# Minibinder variants against an Actinomycetota anti-sigma factor

The target is an anti-sigma factor from Actinomycetota, or possibly one domain of it.

Target sequence: MKADEITLTMPRDRAFYTVAHLVLGGLGIRLNLTIENLEDLQLALDAVLERVRETDEVTITLRLKGGEIETAIGPMRDGVGDELEASGGEEVGLRRILDTLVDRVELSPGEGGDWVKLTKAVEVRSE

Starting binder sequence: MSEFERAEISFKEKFETFFKQLKEMNPSTLEELADAIHEFLKKRAGVDYESARLDVPGKVYPNN

All structures and binding effects here are computed, not measured, and may be mistaken.

## The target's N-terminal strand

The binder swap L30→S is predicted to be helpful. The starting design cannot be placed on the target with any certainty, whereas this variant settles into a defined position, with S30 in binder helix 2 resting against target I6. A small polar side chain may fit beside this target strand more easily than leucine, though there are no reliable earlier contacts to compare. The variant becomes the best design so far.

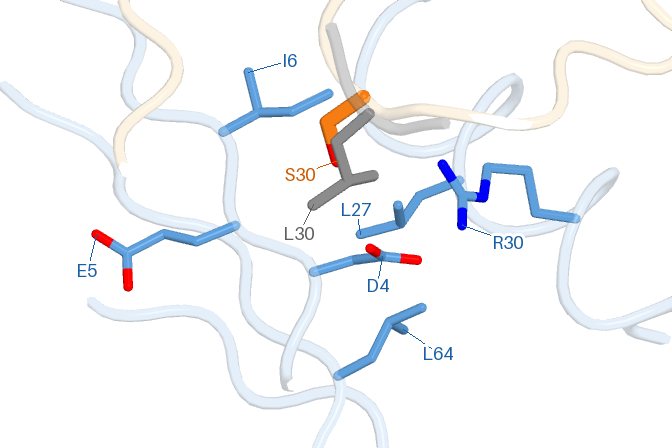
Binder L30→S near target D4, E5, I6, L27 and R30, with the old side chain in gray, the new one in orange and target residues in blue. The close-ups each come from a single predicted structure, whose polar contacts are dashed; the text follows the consensus of the predictions, so the two can differ.

L54→A, in the binder's strand, is predicted to be very harmful. Binder L54 lies against target L8, and with alanine in its place the complex no longer has a dependable modelled arrangement. Leucine's nonpolar bulk plausibly helps seat the binder's strand beside the target's, either directly or by supporting the binder's own fold. L54 stays.

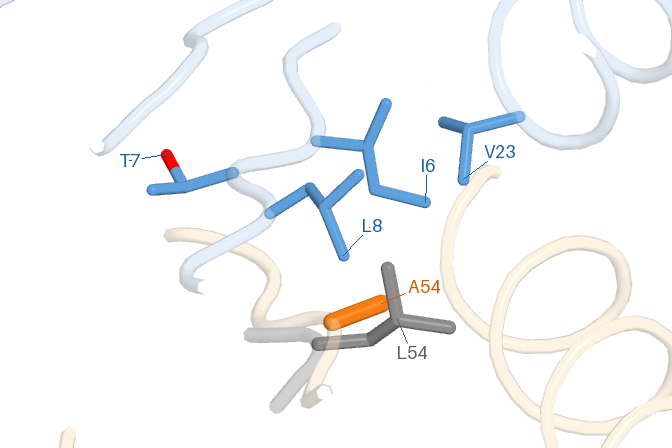
Binder L54→A with target I6, T7, L8 and V23.

## Binder helix 3 and the patch around target F16

In binder helix 3, S51→H is predicted to be harmless, leaving the design about level with the best so far. Serine contacts both target P11 and F16, while histidine keeps only P11. The larger side chain seems to find no better fit in these surroundings, and the swap is not carried forward.

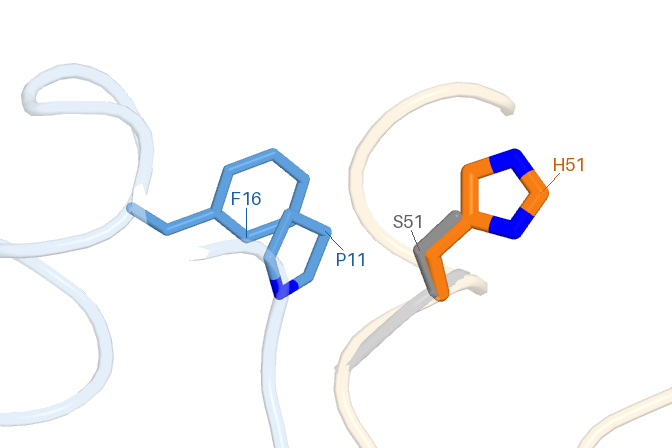
Binder S51→H beside target P11 and F16.

The prediction for D48→L, in the same binder helix, is that it is helpful. Aspartate only grazes target F16, but leucine sits firmly against it. An aromatic ring is generally a better neighbour for a hydrocarbon side chain than for a carboxylate, which is costly to remove from water, and that probably explains the gain. L48 joins S30 in the best design so far.

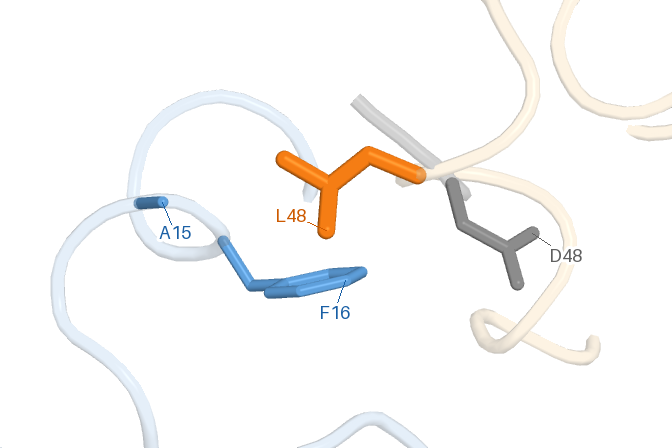
Binder D48→L with target A15 and F16.

Made again with L48 present, the binder swap S51→H is predicted to be very helpful. Histidine now keeps both of serine's partners, target P11 and F16. The surrounding interface also shifts: in binder helix 1, F4 reaches target F16 and E8 meets target A15 and T18. Meanwhile binder Y49 leaves target F16 and V19, and binder A52 eases away from target F16.

The two histidine variants differ only at binder position 48, so the value of H51 depends on that neighbour. One reading is that L48 and H51, about a helical turn apart, cradle target F16 together in a way that draws helix 1 in. H51 is carried forward.

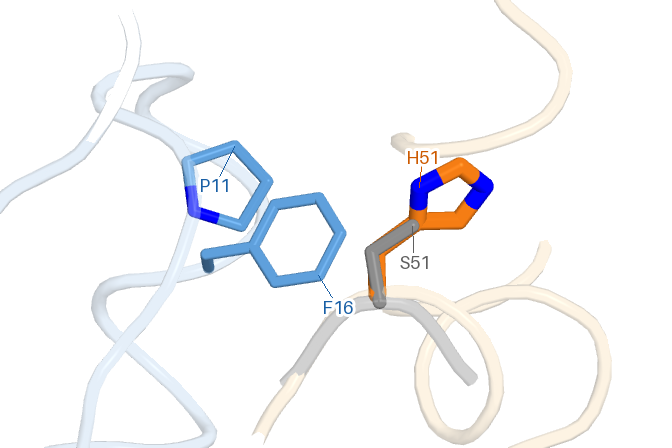
Binder S51→H, in the design carrying L48, beside target P11 and F16.

## The end of the target helix and the target's N-terminus

L22→T, in binder helix 1, is predicted to be strongly harmful. Binder L22 covers G26 and I29 on the target helix, and threonine hardly reaches either. Glycine leaves a hollow in a helix surface, which leucine appears long and nonpolar enough to fill.

Farther away, binder E31 loses its salt bridge to target K2, and binder P57 parts from target A3. A new hydrogen bond from the backbone of binder P27 to target R30 and a contact between binder A52 and target M10 do not compensate. The binder keeps L22.

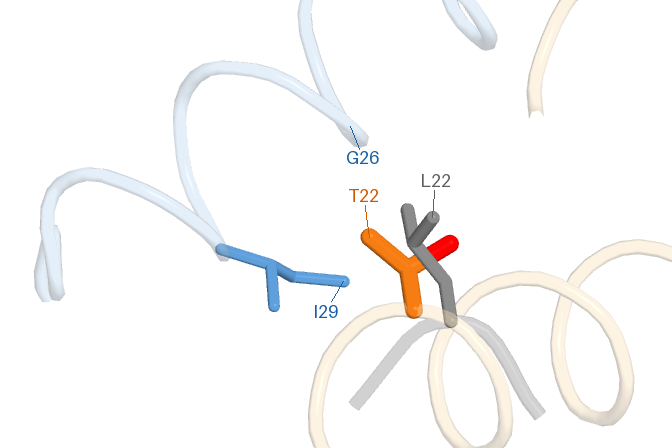
Binder L22→T facing target G26 and I29.

Swapping P57→E, in the loop after the binder's strand, is also predicted to be very harmful. Proline rests on target A3 and E5, whereas glutamate only brushes target K2 and A3. The salt bridge from binder E31 to target K2 disappears, as do the contacts of binder E8 with target T18 and binder L41 with target L22, although binder A52 regains target F16.

Proline's rigid ring may hold the loop in place, and a negative charge may be unwelcome near target D4 and E5. P57 is retained.

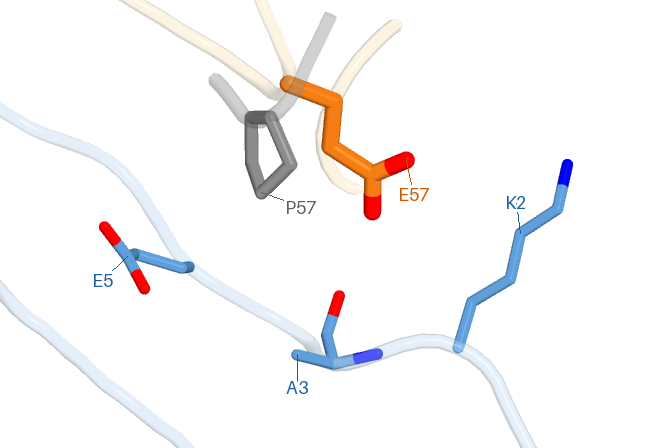
Binder P57→E near target K2, A3 and E5.

E31→D, in binder helix 2, is predicted to be highly harmful. Glutamate forms a salt bridge with target K2, but aspartate has no lasting contact with the target. It carries the same charge on a side chain one carbon shorter, so reach is a likely cause, and aspartate is also less suited to helices.

Binder P57 again loses target A3, while binder L48 gains target A15 and binder A52 gains target M10. The best design so far keeps E31.

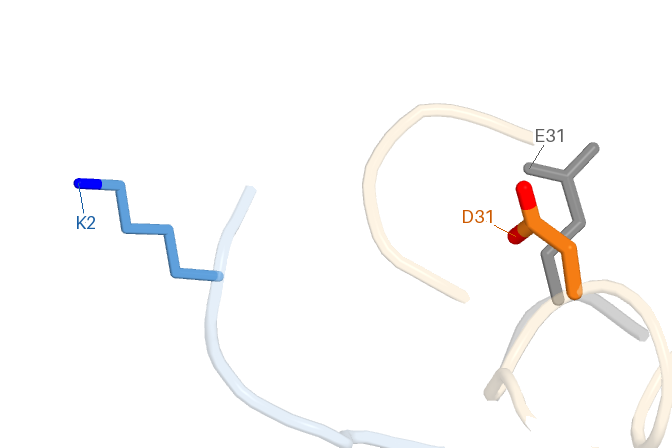
Binder E31→D and target K2.

## Where binder helix 3 meets the strand

Together, the binder swaps A52→V and D55→S are predicted to be helpful. In the loop before the strand, binder A52 only skims target L8, T9, F16 and V19, while valine nestles against F16 and V19. Binder position 55 makes the same main-chain hydrogen bond with target T7 before and after. Binder L54 loosens from target L8, so that particular contact is evidently dispensable here.

Better filling of a nonpolar patch by valine is a plausible explanation, but neither swap is tested alone, so the credit belongs to the pair. Both enter the best design so far.

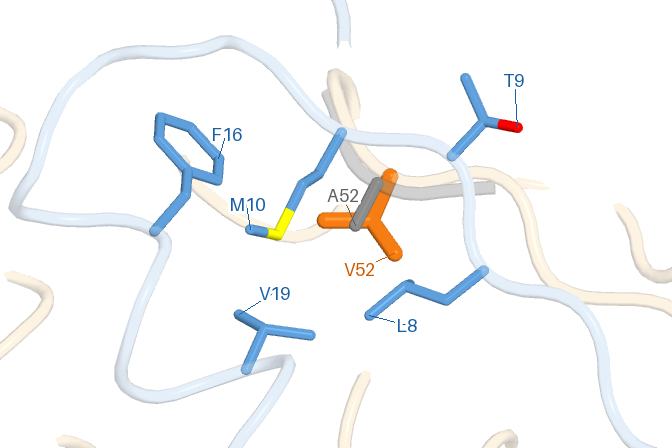
Binder A52→V among target L8, T9, M10, F16 and V19.

A variant combining F18→I in binder helix 1 with H51→L in helix 3 is predicted to be very harmful. Beforehand, binder F18 contacts target L22, and binder H51 contacts target P11 and F16. Afterwards the binder's placement is too uncertain to read contacts from. Each swap replaces a flat ring with a branched aliphatic group, and either or both could be responsible. Neither is kept.

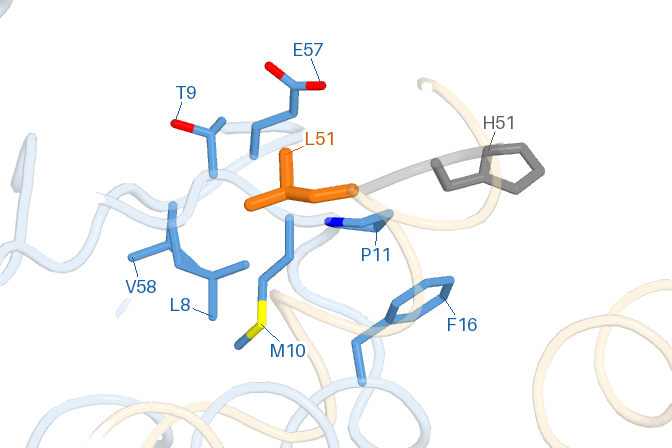
Binder H51→L, with the variant laid onto the earlier design's pose, near target T9, M10, P11, F16 and E57.

Pairing H51→K with L54→I in the binder is predicted to be harmful. Lysine still lies against target P11 and F16. At binder position 54, leucine's faint contacts with target I6, T7 and V23 give way to similarly faint ones with I6, T7 and L8, and binder V52 gains target M10.

These contacts do not explain the decline. A flexible lysine may match the patch less well than a ring, or isoleucine's shape may suit the strand's surroundings less well, but the variant cannot separate the two. H51 and L54 remain.

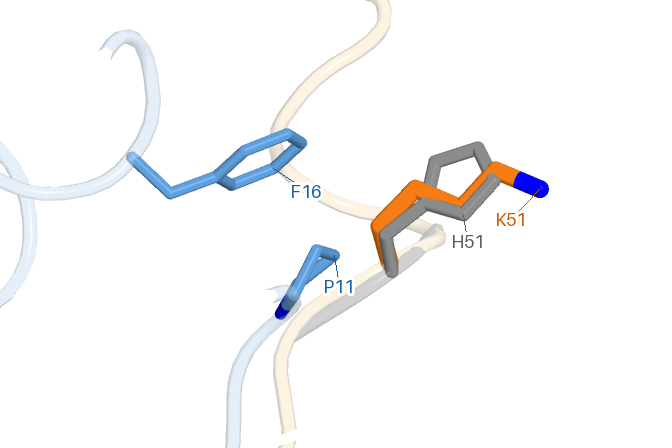
Binder H51→K beside target P11 and F16.

## Binder helices 1 and 2 along the target helix

On its own, F18→V in binder helix 1 is predicted to be harmful. Phenylalanine leans on target L22, which the shorter valine scarcely reaches. Binder F40 also loses target L22, and binder L22 loses target G26, suggesting that the large ring helps organize its neighbours. Binder S30 moves closer against target D4 and I6, and binder L41 gains target V19, without making up the difference. F18 stays.

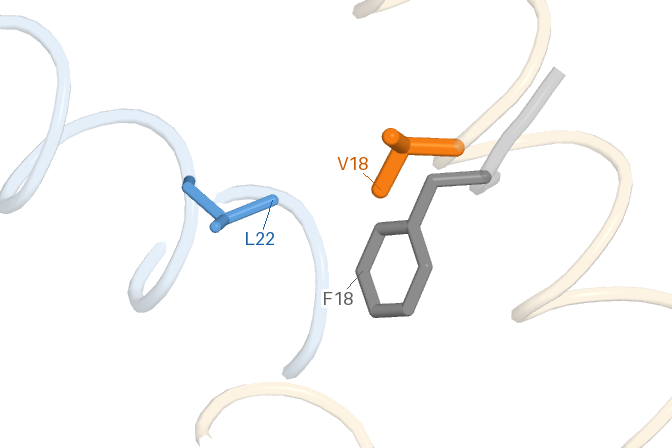
Binder F18→V next to target L22.

L41→M, in binder helix 2, is predicted to be harmless, with no real change either way. Leucine's close contact with target L22 becomes a light touch by methionine on target V19 and L22, while binder S30 gains target I6. This position seems to tolerate another nonpolar side chain of similar size. With no advantage to the swap, the best design so far keeps L41.

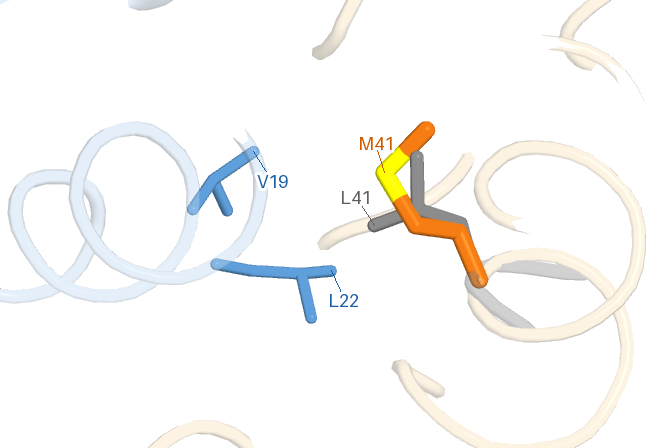
Binder L41→M with target V19 and L22.

For L22→K in binder helix 1, the predicted effect is very harmful. Where leucine covers target G26 and I29, lysine makes only glancing contact with I29. The adjacent binder K23 also loses target I29, though binder F11 gains target T18. Lysine has the length that threonine lacks, so the two variants together suggest that this site needs nonpolar bulk as well as reach. The swap is dropped.

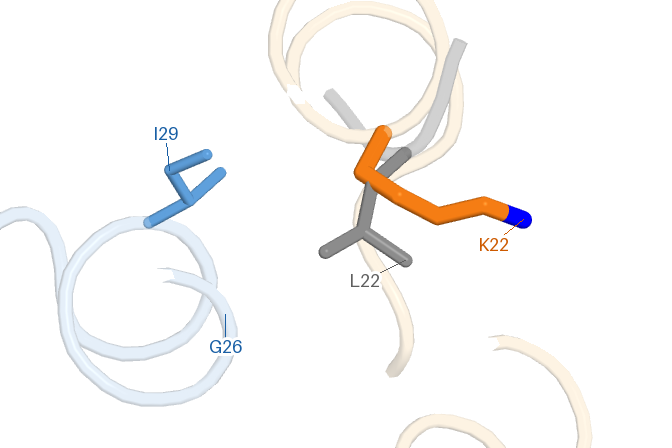
Binder L22→K facing target G26 and I29.

Near the start of binder helix 1, the combination of F4→I and E8→L is predicted to be strongly harmful. Binder position 4 still contacts target F16, position 8 still contacts target A15 and T18, and binder S30 gains a close contact with target D4.

The contacts therefore do not account for the result. Loss of an aromatic pairing or of a useful charge could matter, but neither swap is isolated. F4 and E8 are retained.

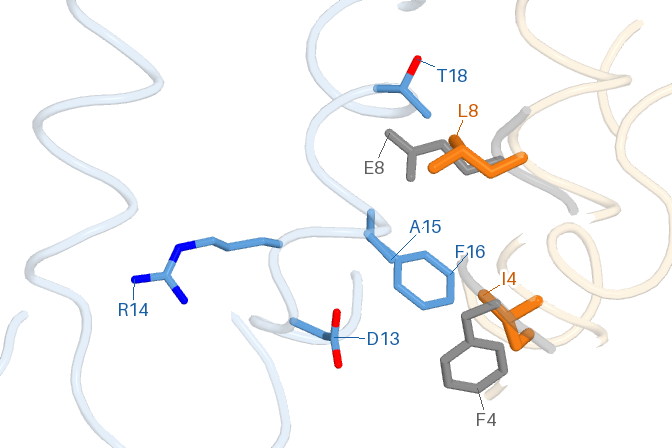
Binder F4→I and E8→L near target D13, R14, A15, F16 and T18.

F40→L, in binder helix 2, is predicted to be harmless, coming out about even with the best design so far. Leucine contacts target L22 just as phenylalanine does. Binder L41 shifts from target L22 to V19, and the backbone of binder T29 gains a hydrogen bond to target R30. An aromatic ring appears unnecessary at this position, but the swap offers no clear gain and is not adopted.

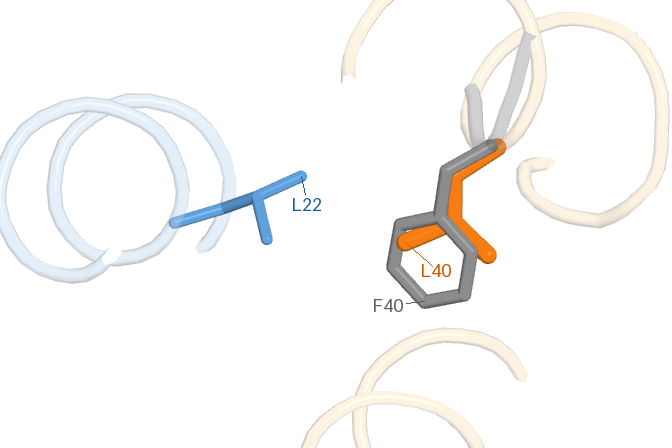
Binder F40→L next to target L22.

## The whole interface

The best design overall carries L30→S, D48→L, S51→H, A52→V and D55→S. It is predicted to be far better than the starting design, and its interface is modelled with confidence.

Final binder sequence: MSEFERAEISFKEKFETFFKQLKEMNPSTSEELADAIHEFLKKRAGVLYEHVRLSVPGKVYPNN

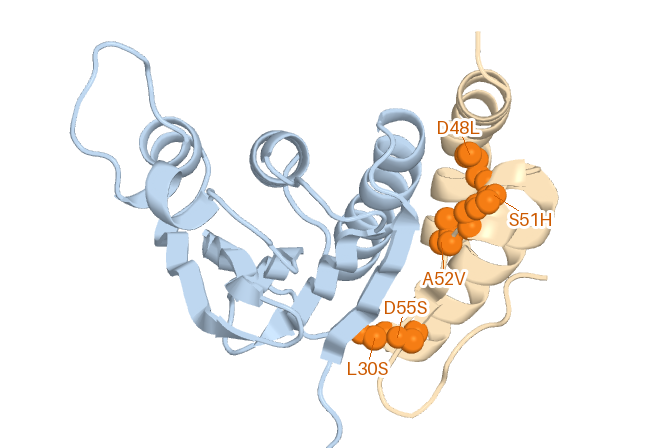
The whole final complex, with the target in pale blue, the binder in pale orange and the side chains that differ from the start as orange spheres.

The predictions favor a binder that covers the target helix with large nonpolar side chains. Binder F11, F15, F18, F19, F40 and L41 surround target L22, while binder L22 covers target G26 and I29, and binder L33 and I37 extend the surface to target L27 and V23. Binder position 18 does best with its aromatic ring and position 22 with leucine. There is more freedom at positions 40 and 41, which accept leucine and methionine respectively.

Around target P11, F16 and V19, the predictions favor binder L48 together with H51, plus V52, which is tested only alongside S55. Binder F4 and E8, which meet target F16, A15 and T18, are preferred to an aliphatic pair.

Along the target strand, the modelled binder pairs its backbone at R53 and S55 with target T9 and T7, and binder R53 adds a salt bridge to target E57. Here the favored binder residues are a small serine at 30, which hydrogen-bonds to target D4 and the backbone of E5, leucine at 54 and proline at 57. Glutamate is preferred to aspartate at binder position 31, although its salt bridge to target K2 is not among the final design's contacts.

The predictions argue against shrinking binder positions 18, 31 or 54, putting polar or charged residues at 22, placing acidic ones at 48 or 57, and using a bulky leucine at 30. They also give no support to adding hydrophobicity everywhere, since the variants carrying leucine at binder position 8 or 51, each with a second swap, are both predicted to be very harmful.